# Editing a minibinder against the transcription termination inhibitor YaeO

The target is YaeO, the Rho-specific inhibitor of transcription termination, from Planctobacterium marinum. The starting design is an 86-residue minibinder that faces it mainly with helices 4 and 5. Binder arginines meet the target's acidic D8, E11, D36 and E45, while the end of helix 5 lies over a hydrophobic patch formed by the target's I12, M15 and F16.

Target sequence: MLSCDLHDYLEIICMFHYEVSITLKNDTDIDGKALDVGLNAERQEVLTLESKSGIEAVLVEQIKLIEVLTPGARFKQVSLV

Starting binder sequence: SLEELRRELERHLRENPEIAAQLSDSFFRIAREVFRVAGDPDRAIPLVVQLRHRVRGLEKERVGDPRVKRLRLILREIRKTLFEMQ

Predicted structure:
Amino acid sequence: MLSCDLHDYLEIICMFHYEVSITLKNDTDIDGKALDVGLNAERQEVLTLESKSGIEAVLVEQIKLIEVLTPGARFKQVSLV
Amino acid sequence: SLEELRRELERHLRENPEIAAQLSDSFFRIAREVFRVAGDPDRAIPLVVQLRHRVRGLEKERVGDPRVKRLRLILREIRKTLFEMQ
């Protein structure tokens, strides 16, 4: 289950629509603008991004690192592992 | 503005009494305090975080309820506005 502090970081990136680079546990990367974070029907946390290929939904449990690319952001990165 | 967001929050809860009934008295007390101390974001922001925790708990019990999602989004906008005042 996602901790309250970690969920707070996800709220902030969506709040300001930060441009982020997401590293998944399988070591692939997804870049995009954070749109929203919330629960799906299975009570899993989902981060929604606007990428070059369109809207992508990423299970937060599959993320190991989020790097914030937006200059002047409130933080630079969040490790989920 | 914060005043517009306060009115939006109050309207949403008034229009959705079944959601409002599932929120504790402490939710409403903390919400009033947010707007009372809103001129000091360092005091107001932690209070909004407490409200978010309560709404996240409600969201877990009412997954997919758009009225709960809307409440979460109003709180997000309040917090964003407070951040921008800092």
């Amino acid at each position: 289950m996602l901790s309250c502090d970690l969920h707070d970081y996800l709220e902030i990136i969506c709040m300001f629509h930060y441009e982020v680079s997401i590293t998944l546990k399988n070591d692939t990367d997804i870049d995009g603008k954070a749109l929203d974070v919330g629960l799906n029907a299975e009570r899993q946390e989902v981060l929604t991004l606007e990428s070059k290929s369109g809207i992508e939904a990423v299970l937060v449990e599959q993320i190991k690192l989020i790097e914030v690319l937006t200059p002047g952001a409130r933080f630079k990165q969040v490790s989920l592992v | 503005s914060l005043e517009e967001l306060r009115r939006e929050l109050e309207r949403h809860l008034r229009e959705n009494p079944e959601i409002a009934a599932q929120l504790s008295d402490s939710f409403f007390r903390i919400a009033r305090e947010v707007f009372r101390v809103a001129g000091d974001p360092d005091r107001a922001i932690p209070l909004v975080v407490q409200l978010r925790h309560r709404v996240r708990g409600l969201e877990k019990e009412r997954v997919g309820d758009p009225r709960v999602k809307r409440l979460r989004l109003i709180l997000r906008e309040i917090r964003k506005t407070l951040f921008e005042m800092q």

Every structure and binding change here is computed, and none comes from a lab measurement. Each step makes substitutions in the binder and is compared with the best design so far.

## E59L

What happens when a helix 4 glutamate becomes leucine? Predicted affinity falls sharply. E59 only grazes the target's L39, which might seem a natural partner for another leucine, yet the variant cannot be placed reliably on the target. So light a contact does not explain the loss, and E59 stays.

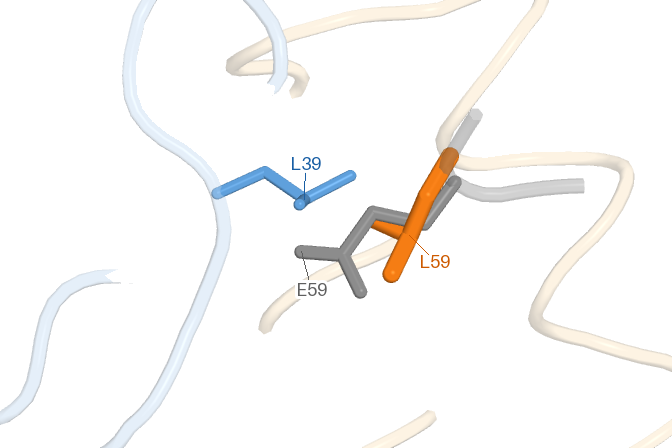
E59L near the target's L39, overlaid on the earlier pose, with the old side chain gray, the new one orange and target residues blue. Throughout, dashed lines are the polar contacts of just the one model drawn; some don't hold up in repeat predictions, and the text doesn't count them.

## K60R and F83A

How does the binder fare with arginine at 60 and alanine at 83? The pair is predicted to diminish binding greatly. K60, on helix 4, rests against the target's L39 and makes a backbone hydrogen bond with its R43. F83, on helix 5, covers the target's I12, M15, F16 and R74.

The variant has no dependable pose. Removing an aromatic ring from a hydrophobic patch is a plausible cause, although this step alone cannot separate the substitutions.

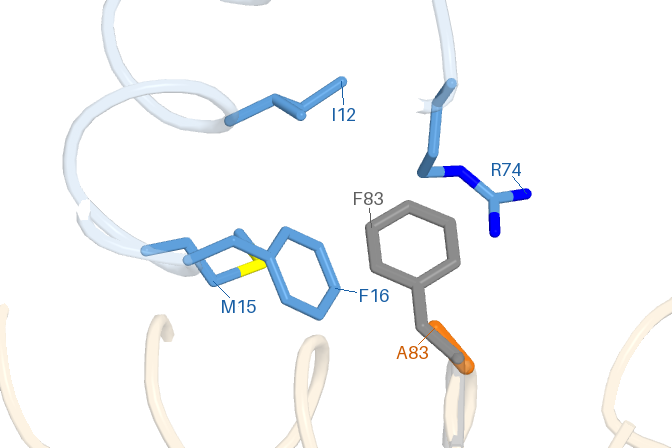
F83A, overlaid on the earlier pose, beside the target's I12, M15, F16 and R74.

## R72N

Can asparagine stand in for arginine at 72? The result is a large predicted loss. From helix 5, R72 forms a salt bridge with the target's D36 and a hydrogen bond to the backbone of its V37. Asparagine can donate hydrogen bonds too, but it is short and neutral, which may be why the placement becomes uncertain.

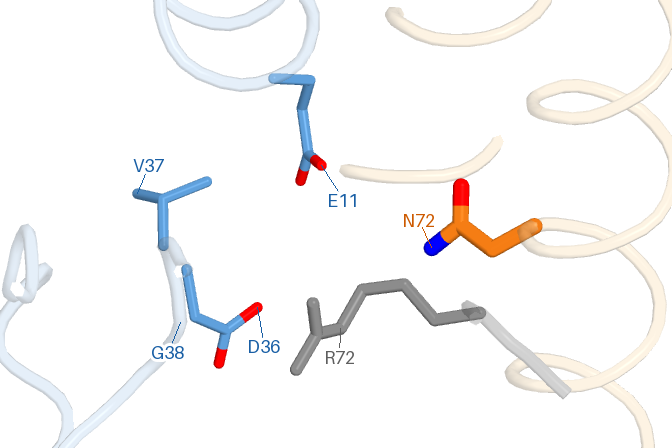
R72N with the target's E11, D36, V37 and G38.

## R56N and R76N

What if an arginine on each binding helix becomes asparagine? Predicted affinity drops steeply, and no convincing pose emerges. R56, on helix 4, lies against the target's H7 and pairs with its E45. R76, on helix 5, bridges the target's E11 and D36 while touching its M15. Losing positive charge opposite these acids probably hurts, though either substitution could account for most of the effect.

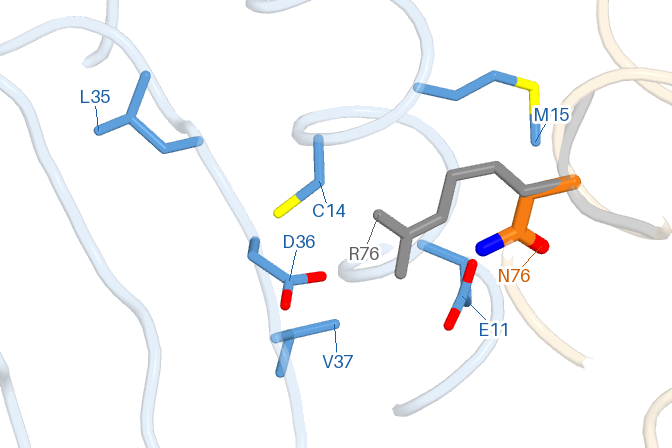
R76N, overlaid on the earlier pose, near the target's E11, C14, M15, L35, D36 and V37.

## R72Y and R76E

What do tyrosine at 72 and glutamate at 76 do together? They bring a large predicted loss. Both original arginines form salt bridges with the target's D36. Tyrosine offers no positive charge, and glutamate would put a negative one beside the target's E11 and D36. Lost attraction and added repulsion could each contribute to the unresolved pose.

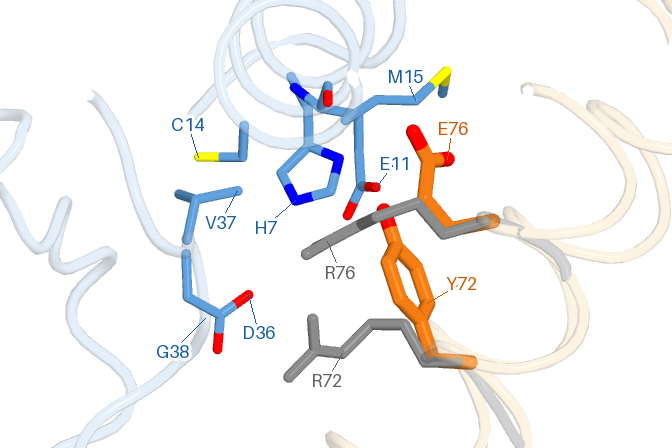
R72Y and R76E, overlaid on the earlier pose, among the target's H7, E11, C14, M15, D36, V37 and G38.

## V63Q

How does glutamine behave in the loop between the binding helices? It is predicted to diminish binding severely. V63 nestles against the target's A41 and R43, whereas the variant finds no clear position. A compact, nonpolar side chain may suit this spot better than a longer, polar one.

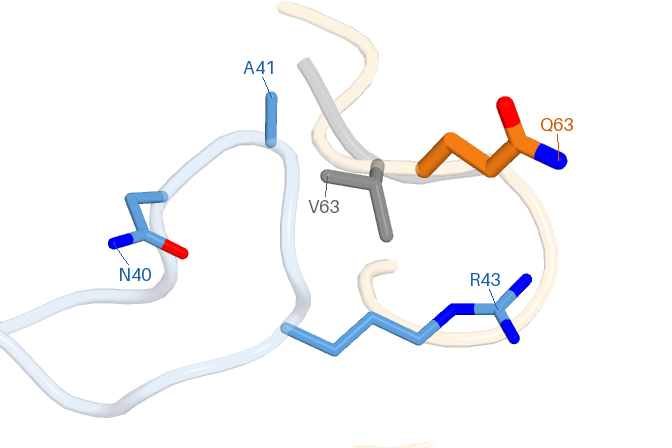
V63Q, overlaid on the earlier pose, next to the target's N40, A41 and R43.

## R72A

What follows from trimming R72 to alanine? Predicted affinity plunges, and the pose is unreliable. A methyl group can reproduce neither the salt bridge to the target's D36 nor the hydrogen bond to its V37 backbone. Together with the asparagine result, this suggests that the position depends on arginine's reach and charge.

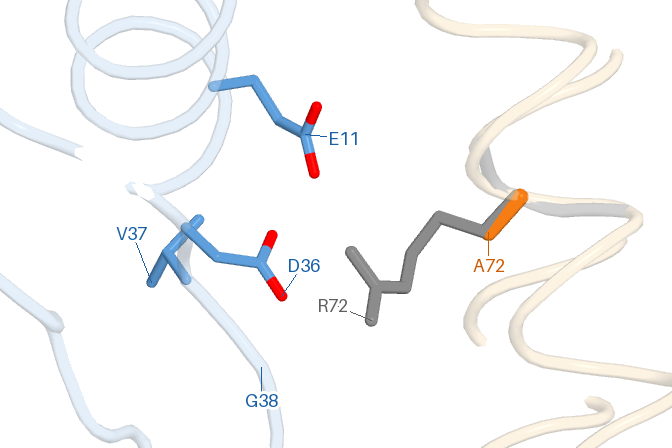
R72A with the target's E11, D36, V37 and G38.

## Q86S

Does it matter if the binder ends in serine? It gives a predicted loss, clear but milder than the earlier ones. Q86 hydrogen-bonds to the target's R74, and the shorter serine may struggle to span that gap. The variant's placement is too uncertain to confirm this.

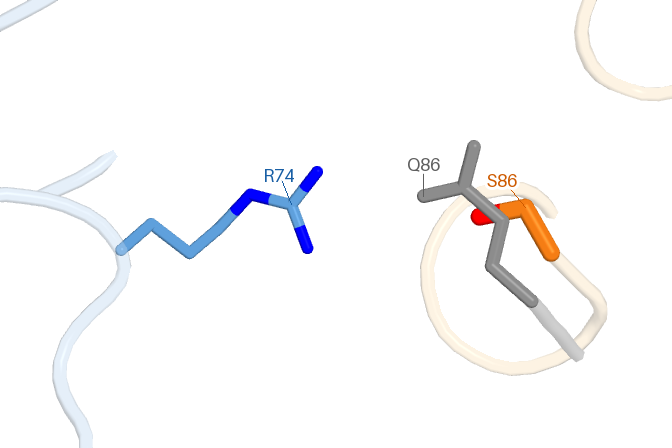
Q86S beside the target's R74.

## R56L and E84Y

What comes of leucine at 56 and tyrosine at 84? Binding is predicted to diminish sharply, with no trustworthy pose. Leucine might still lean on the target's H7, but it cannot replace R56's salt bridge to the target's E45. E84, on helix 5, only brushes the target's F16. The missing salt bridge is a reasonable suspect, but the bulky tyrosine could also be responsible.

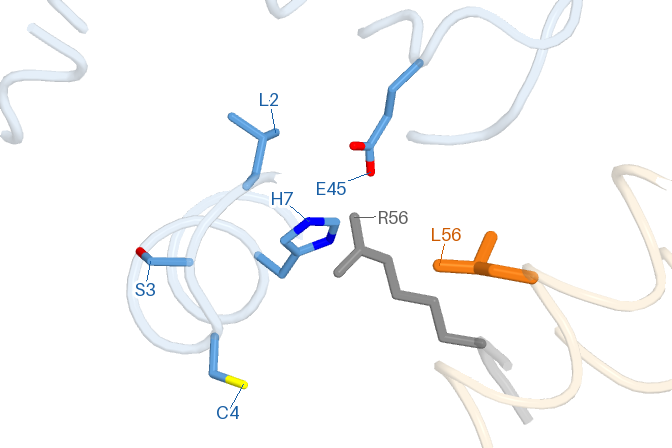
R56L near the target's L2, S3, C4, H7 and E45.

## L73K and F83L

How does helix 5 respond to lysine at 73 and leucine at 83? Predicted affinity falls a long way. L73 makes only glancing contact with the target's D36, which a lysine could in principle attract. Leucine at 83 remains hydrophobic but lacks the broad ring that covers the target's I12, M15 and F16. The variant does not dock convincingly, and the loss cannot be assigned to either substitution.

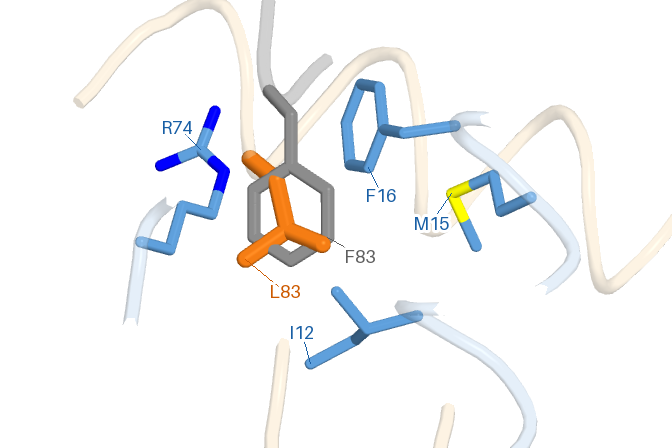
F83L with the target's I12, M15, F16 and R74.

## N16H

What does histidine do at the binder's loop position 16? Predicted affinity is essentially unchanged. Neither asparagine nor histidine keeps a lasting contact with the target, which fits the neutral result. The starting design remains the best design so far.

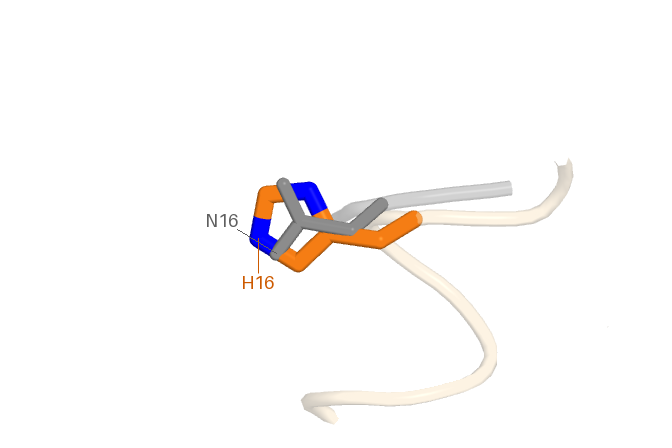
N16H, with no target residue close enough to draw.

## K80N

Can asparagine take the place of a helix 5 lysine? This is a large predicted loss, leaving the pose in doubt. K80 has no salt bridge to the target and instead lies against its M15 and F16. Lysine's long hydrocarbon stem probably acts as a hydrophobic surface here, which a short amide cannot supply.

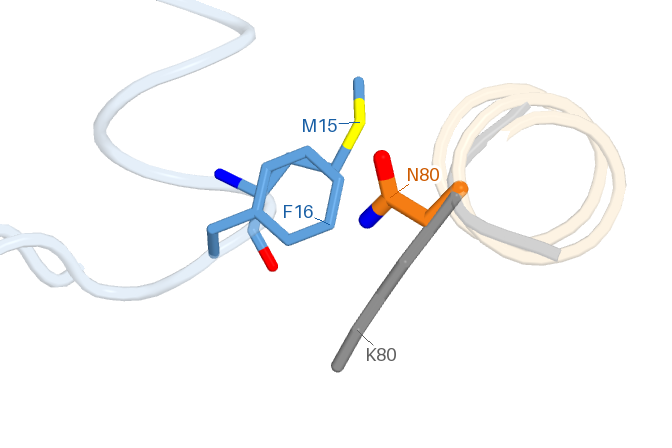
K80N, overlaid on the earlier pose, beside the target's M15 and F16.

## F83P

What happens with proline at 83? Predicted affinity falls heavily, and no firm placement is found. Proline removes the aromatic ring from the target's hydrophobic patch, and it also tends to disrupt helices. Every variant lacking F83 has fared poorly, which suggests the ring matters, though a distorted helix may contribute here.

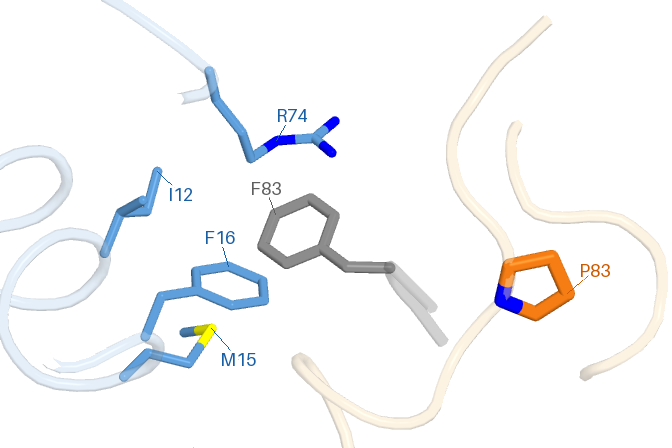
F83P, overlaid on the earlier pose, near the target's I12, M15, F16 and R74.

## K60R

What does arginine at 60 do by itself? It is predicted to boost binding. R60 keeps the contact with the target's L39 and the backbone hydrogen bond with its R43, while adding contact with its M1 and a salt bridge to its E45. The binder's R76 also settles against the target's E11.

Arginine's longer reach and broad charged tip probably let it engage an acid that lysine misses. The result also points to F83A as the likely cause of the earlier paired loss. K60R is carried forward in the best design so far.

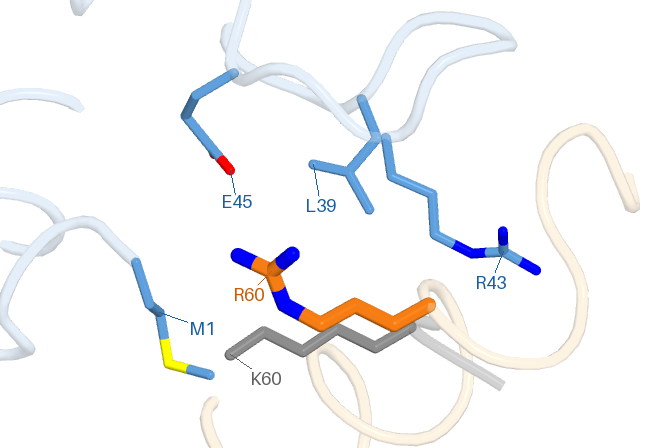
K60R with the target's M1, L39, R43 and E45.

## E18D and V48A

What is the effect of shortening side chains on helices 2 and 4? Together they give a large predicted gain. Neither position touches the target consistently, before or after, and the binder's R76 even loses its new packing against the target's E11.

The contacts do not explain this result. A subtle shift in the binder's own fold is possible, and neither substitution can be credited alone. Both join K60R in the best design so far.

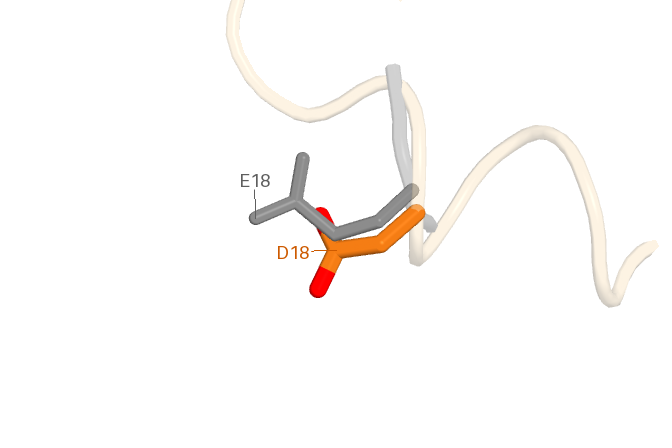
E18D, with no target residue near enough to show.

## R79Q

How does glutamine compare with arginine at 79 on helix 5? Predicted affinity rises. Q79 keeps the contact with the target's M15 but gives up the salt bridge to its D8. The binder's H53 now touches D8 and hydrogen-bonds to it.

Since the binder's R52 already pairs with that aspartate, R79's charge may be dispensable, and its removal may make room for H53. R79Q is carried forward.

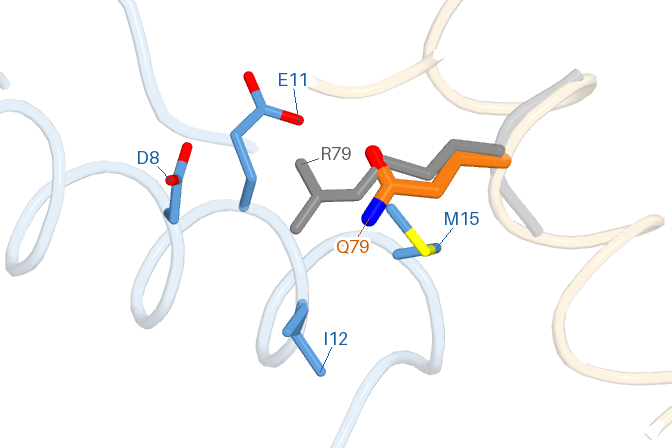
R79Q near the target's D8, E11, I12 and M15.

## The best design overall

The best design combines E18D, V48A, K60R and R79Q. It has a confidently modelled interface and far higher predicted affinity than the start.

Final binder sequence: SLEELRRELERHLRENPDIAAQLSDSFFRIAREVFRVAGDPDRAIPLAVQLRHRVRGLERERVGDPRVKRLRLILREIQKTLFEMQ

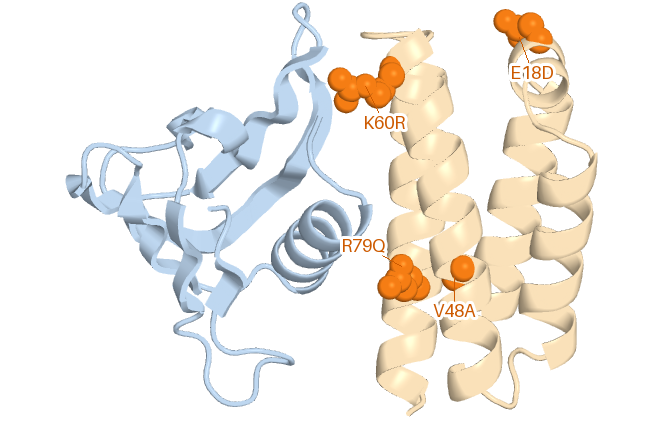
The final complex, with the target pale blue, the binder pale orange and the side chains that differ from the start as orange spheres.

## What this target wants from a binder

The predictions favor long, positive side chains facing the target's acids: binder R72 and R76 at D36 and E11, and binder R56 and R60 at E45. The evidence is most direct for 60 and 72, since 56 and 76 change only in pairs. At the target's D8, the favored arrangement is binder R52 and H53, with a neutral glutamine at 79.

Over the target's I12, M15 and F16, the predictions favor the binder's aromatic F83 and long K80. They also favor compact V63 against the target's A41 and R43, and Q86 within reach of its R74. Keeping E59 and the D18 and A48 pair is supported too, for reasons the contacts do not reveal.

The changes to avoid, by these predictions, are shortening or neutralizing the arginines that face D36 and E45, introducing an acid at 76, making 63 longer and polar, and taking hydrophobic surface away from 80 or 83.